Antibody Fv variants against the putative 6-carboxy-5,6,7,8-tetrahydropterin synthase QueD

The Fv covered a patch of helices, strands and loops on Pyrococcus abyssi QueD, where acidic and basic side chains lay among valines and an exposed tyrosine. All structures and binding effects described here were computed, and none was measured.

Target sequence: MKRVVSIKRRIYWTKEFDSSHFLELEYESKCRRLHGHTYRVEVEIEGEPNEHGMIFDFNHLSELIKTLDHKVIVSEKWVRYEEGYVLIEKNDKLLKLPRSEVVVIDKPNVTAEYIAEWISERILENAGENVREIRVRVWEDPRSYAEITLTLKPQGS

Starting Fv: VH: QVQLVESGGGVVQPGRSLRLSCTASSFVFSSYRMHWVRQAPAKGLEWVATISYDASMKQYADSVEGRFTFSRDNSQDTLYLQLNSLRPEDTAVYYCARIWYSNEMYFDHWGQGTMVTVSS VL: AIRMTQSPSSFSASTGDRVTITCRASEGISNYVAWYQQKSGKAPKFLIYKASTLQSGVPSRFSGSGSGTDFTLTINSLQSEDFATYYCQQYESYPLTFGQGTRVEIT

Here is the predicted structure of the unmutated complex.
Amino acid sequence: MKRVVSIKRRIYWTKEFDSSHFLELEYESKCRRLHGHTYRVEVEIEGEPNEHGMIFDFNHLSELIKTLDHKVIVSEKWVRYEEGYVLIEKNDKLLKLPRSEVVVIDKPNVTAEYIAEWISERILENAGENVREIRVRVWEDPRSYAEITLTLKPQGS
Amino acid sequence: QVQLVESGGGVVQPGRSLRLSCTASSFVFSSYRMHWVRQAPAKGLEWVATISYDASMKQYADSVEGRFTFSRDNSQDTLYLQLNSLRPEDTAVYYCARIWYSNEMYFDHWGQGTMVTVSS
Amino acid sequence: AIRMTQSPSSFSASTGDRVTITCRASEGISNYVAWYQQKSGKAPKFLIYKASTLQSGVPSRFSGSGSGTDFTLTINSLQSEDFATYYCQQYESYPLTFGQGTRVEIT
Repeated sequence: MKRVVSIKRRIYWTKEFDSSHFLELEYESKCRRLHGHTYRVEVEIEGEPNEHGMIFDFNHLSELIKTLDHKVIVSEKWVRYEEGYVLIEKNDKLLKLPRSEVVVIDKPNVTAEYIAEWISERILENAGENVREIRVRVWEDPRSYAEITLTLKPQGS
Repeated sequence: QVQLVESGGGVVQPGRSLRLSCTASSFVFSSYRMHWVRQAPAKGLEWVATISYDASMKQYADSVEGRFTFSRDNSQDTLYLQLNSLRPEDTAVYYCARIWYSNEMYFDHWGQGTMVTVSS
Repeated sequence: AIRMTQSPSSFSASTGDRVTITCRASEGISNYVAWYQQKSGKAPKFLIYKASTLQSGVPSRFSGSGSGTDFTLTINSLQSEDFATYYCQQYESYPLTFGQGTRVEIT
């Protein structure tokens, strides 16, 4: 029997981004108010090196997170578009912001869980068949995070 | 590679119905707004309809509103376009298409299309 | 609905030529313009967004410019694979609308 039975390879990447949001909640909470976080994103990807010797290109991760940085993140369920602006109406708020300052995500709320999901999905579409697992953690503060793990089916399963 | 595959096109008489399907793969379909765009033979492109990720919001071009119904089945990664009361001017190749996220409404991926011919 | 008007409707051109296609919006749309290339019998291929930003993998001979109502797609040195029909599209507001297309043909 060989000394090495298998090799697992994993890469790790992290970056912070600053964004504002609010939550839609049925109960009283200060999270219903517009507020900001310095989020920290941790990404782990397991797989095999591609033809360039990489499991995944870190530059793609940097470009993706840049989309969220210094933006107000809102759900598409709360918005209308008017000539260069996004109108946001929810929780007795009416905000009119330049379209370039807003990211509208296809999620029902803007929790750390849904932000992590949104990020993981955009990582997936640039993952080749060499990738087996994508793990994303989104930290709202130094003590708490939400984690999404995507486990990818092998080809032909 | 994001893939979109349309089906269900055919030749039908005016006033009849067809149902088009679009099957998606290699992305998390349930998290993307989807569209139909059509192209009449030797003509330009015409946006037809949009549907939100959860199907809660739908919008149609004036030319098809009241006749076409857009739906999605997120458990099967499939879009449907029901074409009712078809007219000769509905003759076109029908494409399903995706946008990257909701406030950037350019189509980054397209299917190969399915042909609908409405003639008497 | 915002009307997009392309000109010319067709070009005859040779390999190496500089080709310019224009697109005019019926009202101001800032820079919310995309450009597509379509070869006969194929789906459209996405080229440019925000009037001037090239999609990854698009050759640098393609460029876009403009803001407001007047937009331009330029191919600086036409290649044999560039003979196709080109469409502009506004995405400022629904309904999303396309120009009628410009066919670039070999001389």

Binder residues carry the label VH or VL, and all others belong to the target. Numbering runs sequentially along each chain rather than by an antibody scheme. Each round was compared with the parent sequence, meaning the best design up to that point.

Round 1. VH M57Q replaced a CDR-H2 methionine that had no consistent contact with the target. Computed binding was essentially unchanged, and the parent sequence stayed. The glutamine hydrogen-bonded to the backbone of target E76, while VH Y32 lost its hydrogen bond to E125, so the gains and losses may have cancelled.

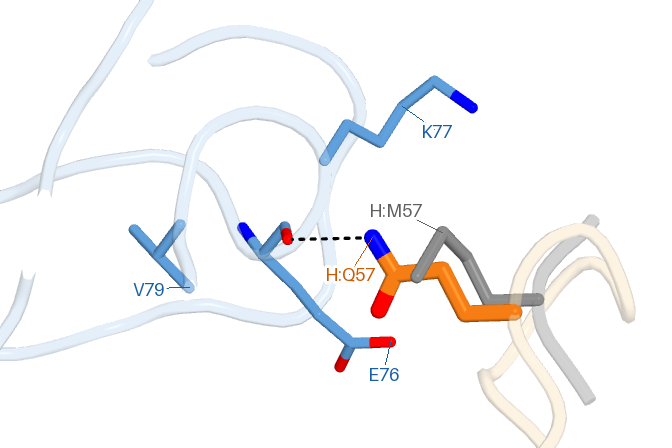
VH M57Q near target E76, K77 and V79, with the old side chain gray, the new one orange and target residues blue. Throughout, dashed lines are the polar contacts of just the one model drawn; some don't hold up in repeat predictions, and the text doesn't count them.

Round 2. VH D54R reversed the charge of a CDR-H2 aspartate that formed a salt bridge with target K77 and lay close to E76. The variant was predicted to bind far more weakly and was dropped. No reliable pose emerged, so its contacts could not be read. Placing a long cation where an acid had paired with K77 was a plausible cause.

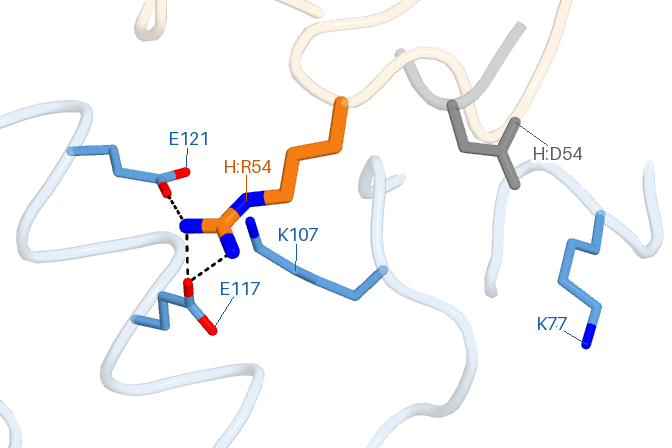
VH D54R shown with target K77, K107, E117 and E121.

Round 3. VH M57K put lysine in place of the unengaged CDR-H2 methionine. Computed binding went up, and this variant became the parent sequence. The lysine formed a salt bridge with target E76, hydrogen-bonded to the backbones of E76 and V79, and rested against K77. Since glutamine had reached the E76 backbone without benefit, the positive charge and longer reach probably mattered.

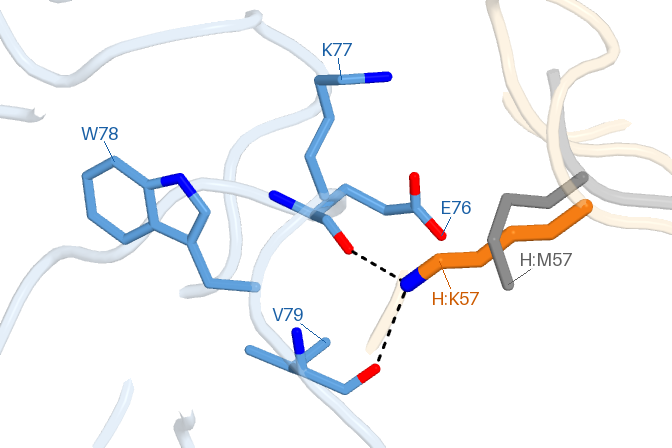
VH M57K beside target E76, K77, W78 and V79.

Round 4. VH M105I changed a CDR-H3 methionine that lay against target R99. The mutation was computed to be slightly unfavorable and was not kept. Isoleucine made no lasting target contact, presumably because its shorter, branched side chain could not reach the arginine.

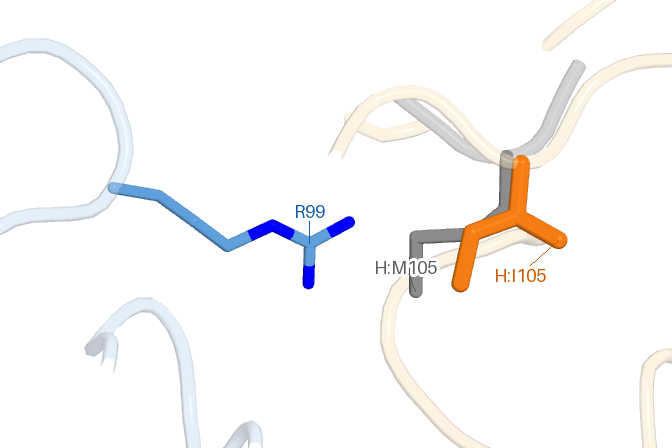
VH M105I shown with target R99.

Round 5. VH N103Y altered a CDR-H3 asparagine that sat against target Y81, R99 and V104 and hydrogen-bonded to the backbones of V102 and V104. Computed binding went down, so the asparagine stayed. Tyrosine added packing with V102 and V103 and a hydrogen bond to the R99 backbone, but lost the bond to V104. Neighboring VH S102 also lost contact with Y81 and V104, suggesting that the ring disturbed a close fit along the target strand.

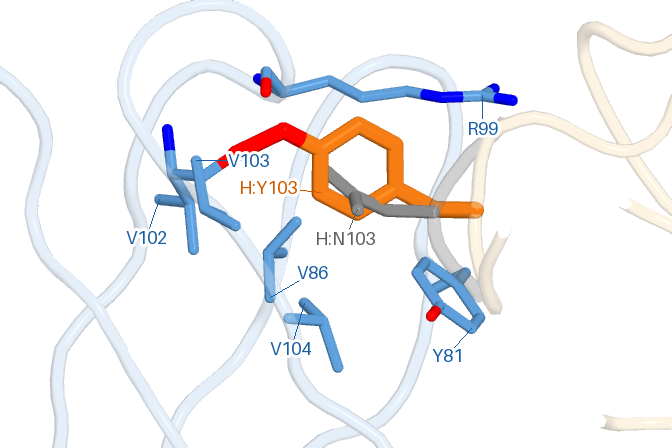
VH N103Y among target Y81, R99, V102, V103 and V104.

Round 6. VH M105E introduced an acid where methionine had touched target R99. Predicted binding held about level, and the parent sequence was retained. The glutamate formed a salt bridge with R99, but VH W100, VH Y101 and VH S102 each lost some packing. Those losses, or the cost of desolvating the charges, may have offset the ion pair.

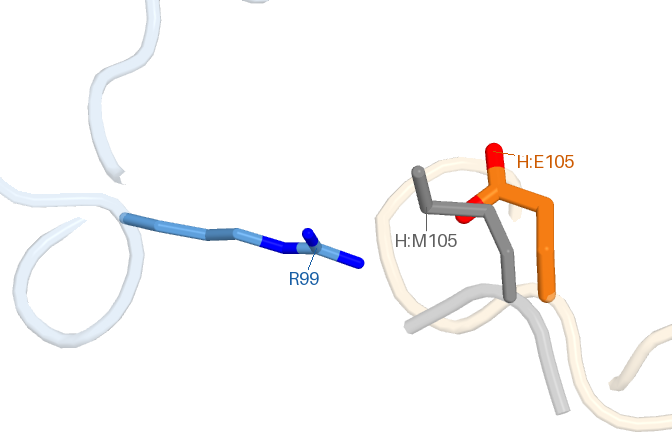
VH M105E shown with target R99.

Round 7. VH M105W exchanged the same methionine, still lying against target R99, for a large aromatic residue. This variant was predicted to bind more tightly and was carried forward as the parent sequence. Tryptophan kept the R99 contact and also reached Y81. Taken with the isoleucine and glutamate results, this suggested that the site rewarded a broad surface spanning both residues more than a complementary charge.

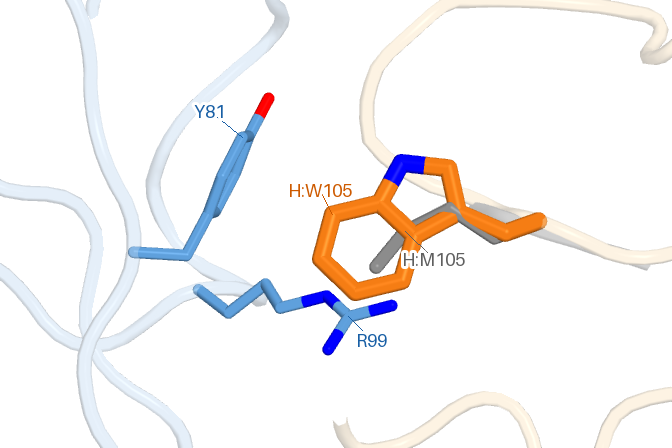
VH M105W shown with target Y81 and R99.

Round 8. VH R98M+S102L changed two CDR-H3 residues. The arginine had formed a salt bridge with target E125, and the serine had touched V104 and hydrogen-bonded to D106. Together the mutations were computed to be unfavorable, and both were discarded. Methionine only grazed E125, while leucine packed against E76, V104, I105 and D106 without the hydrogen bond. Extra nonpolar contact apparently did not repay the lost polar interactions, though the two effects could not be separated.

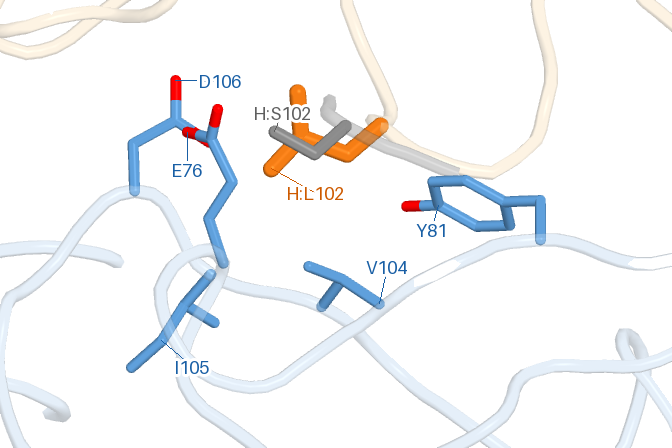
VH S102L among target E76, Y81, V104, I105 and D106.

Round 9. VH Y53H+W100Q+S102Y+W105M spanned CDR-H2 and CDR-H3. VH Y53 had rested on target E76, D106 and K107, and VH W100 on L64, T67, W118 and R122, with hydrogen bonds to R122 and E125. VH S102 had contacted V104 and D106, and VH W105 had covered Y81 and R99. Computed binding went down sharply, leaving the parent sequence in place. The modelled pose was too uncertain to interpret. Undoing round 7 probably contributed, but the share of each mutation was unknown.

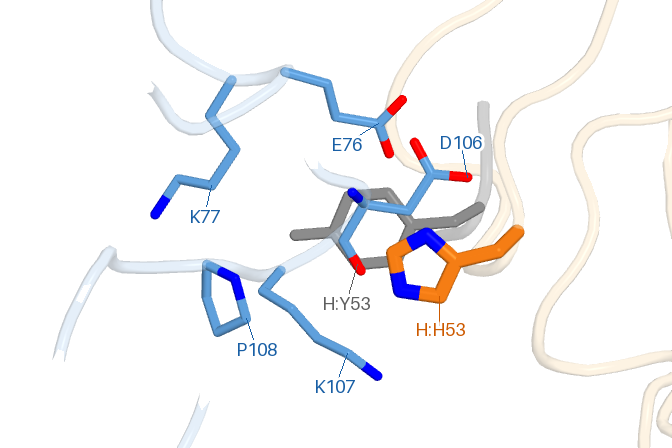
VH Y53H shown with target E76, K77, D106, K107 and P108.

Round 10. VH R33N+W100K+W105M replaced the CDR-H1 arginine paired with target E76, the tryptophan lying against L64, T67, W118 and R122, and the tryptophan over Y81 and R99. The combination was computed to be strongly unfavorable and was set aside. VH N33 only brushed E76 and D106, VH K100 kept just a backbone hydrogen bond to R122, and VH M105 scarcely reached R99. Losing a salt bridge and both aromatic surfaces at once likely explained the size of the drop.

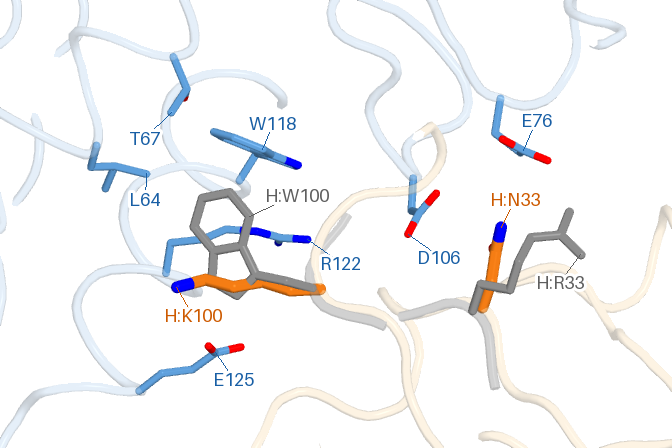
VH W100K and VH R33N with target L64, T67, E76, D106, W118, R122 and E125.

Round 11. VH S26G+R98K was combined with VL E27K+E92Y. VH S26 in CDR-H1 and VL E27 in CDR-L1 had no stable target contacts, and VH R98 had paired with target E125. VL E92 in CDR-L3 had lain against E83 and hydrogen-bonded to G84 and R99. Computed binding went up, and all four mutations entered the parent sequence. VL K27 formed a salt bridge with E83, while VL Y92 covered E83 and G84 and preserved the hydrogen bonds. VH K98 kept the E125 salt bridge and added packing there, and VH G26 skimmed L124 and E125. A better charge match around E83 was a reasonable explanation, although no mutation was tested alone.

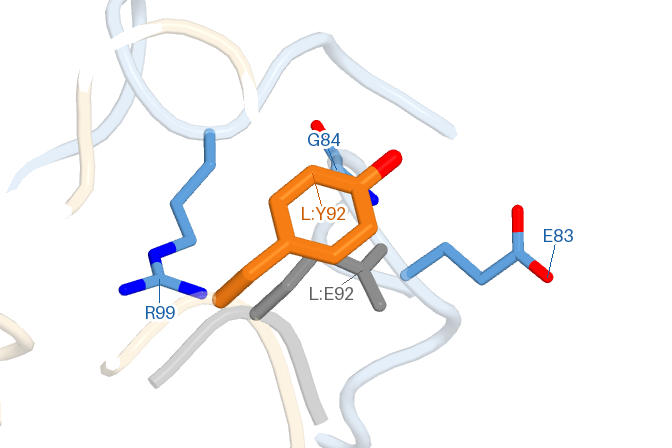
VL E92Y beside target E83, G84 and R99.

Round 12. VH S56W enlarged a CDR-H2 serine that only grazed target K77. There was no appreciable change in predicted binding, and the serine was kept. Tryptophan made only glancing contact with E76 and K77. VH K57 lost its interactions with E76, including the salt bridge, while VH Y32, VH R33 and VH Y53 gained contacts. Either these changes balanced, or that salt bridge was only part of the lysine's value.

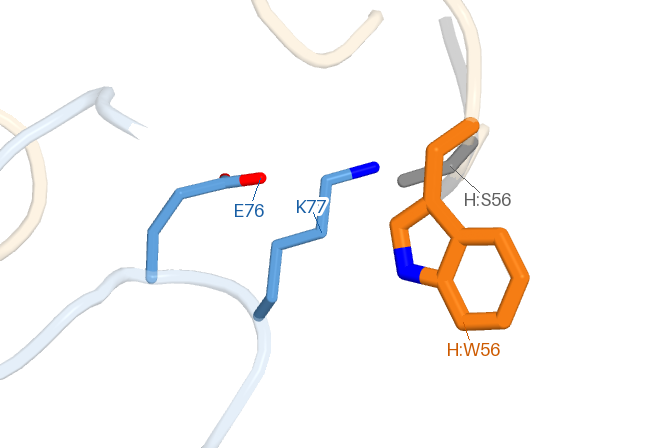
VH S56W near target E76 and K77.

Round 13. VH S52Y+Y53D changed adjacent CDR-H2 residues, a serine that hardly reached target E76 and a tyrosine resting on K77, D106 and K107. The variant was predicted to bind slightly more weakly and was not taken forward. VH Y52 packed against E76, but VH D53 brought a negative charge near that same glutamate, and VH R33 lost its salt bridge to it. Poorer electrostatics may have outweighed the new packing.

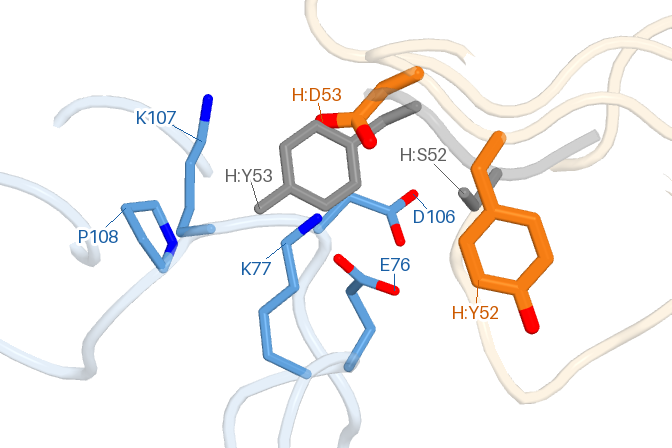
VH S52Y+Y53D with target E76, K77, D106, K107 and P108.

Round 14. VH Y53Q replaced that tyrosine alone, at its position against target K77, D106 and K107. Computed binding stayed about the same, and the parent sequence stood. Glutamine packed only against D106, while VH Y32, VH R33 and VH W100 picked up contacts elsewhere. The ring therefore seemed dispensable when this neutral polar residue took its place.

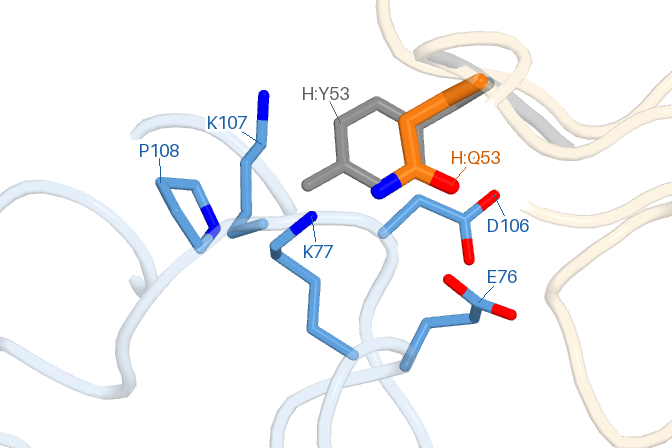
VH Y53Q with target E76, K77, D106, K107 and P108.

The best design overall was the round 11 variant, carrying VH S26G+M57K+R98K+M105W and VL E27K+E92Y. It was predicted to bind far more tightly than the starting Fv, and its interface was modelled with confidence.

Final Fv: VH: QVQLVESGGGVVQPGRSLRLSCTASGFVFSSYRMHWVRQAPAKGLEWVATISYDASKKQYADSVEGRFTFSRDNSQDTLYLQLNSLRPEDTAVYYCAKIWYSNEWYFDHWGQGTMVTVSS VL: AIRMTQSPSSFSASTGDRVTITCRASKGISNYVAWYQQKSGKAPKFLIYKASTLQSGVPSRFSGSGSGTDFTLTINSLQSEDFATYYCQQYYSYPLTFGQGTRVEIT

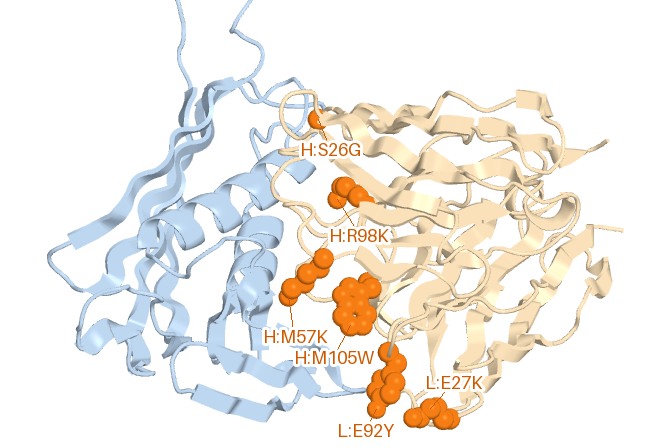
The whole final complex, with the target pale blue, the binder pale orange and side chains that differ from the start as orange spheres.

The predictions favored a binder that met the target's charges locally. Basic side chains at VH 33 and VH 57 faced target E76, another at VH 98 faced E125, and one at VL 27 faced E83, while aspartate at VH 54 paired with K77. Around target Y81 and R99, they favored tryptophan at VH 105 and a compact asparagine at VH 103 that could hydrogen-bond to the strand backbone. Support for VH R33, VH W100, VH S102, VL K27, VL Y92 and the cation at VH 98 came only from combined mutations, and VH W100 was not among the final model's contacts.

The predictions argued against arginine at VH 54, a bulky ring at VH 103 and, mildly, a short branched residue at VH 105. Less certainly, they disfavored another acid near target E76 and trading polar contacts in CDR-H3 for nonpolar ones. Tryptophan at VH 56 and glutamine at VH 53 were tolerated but brought no computed gain.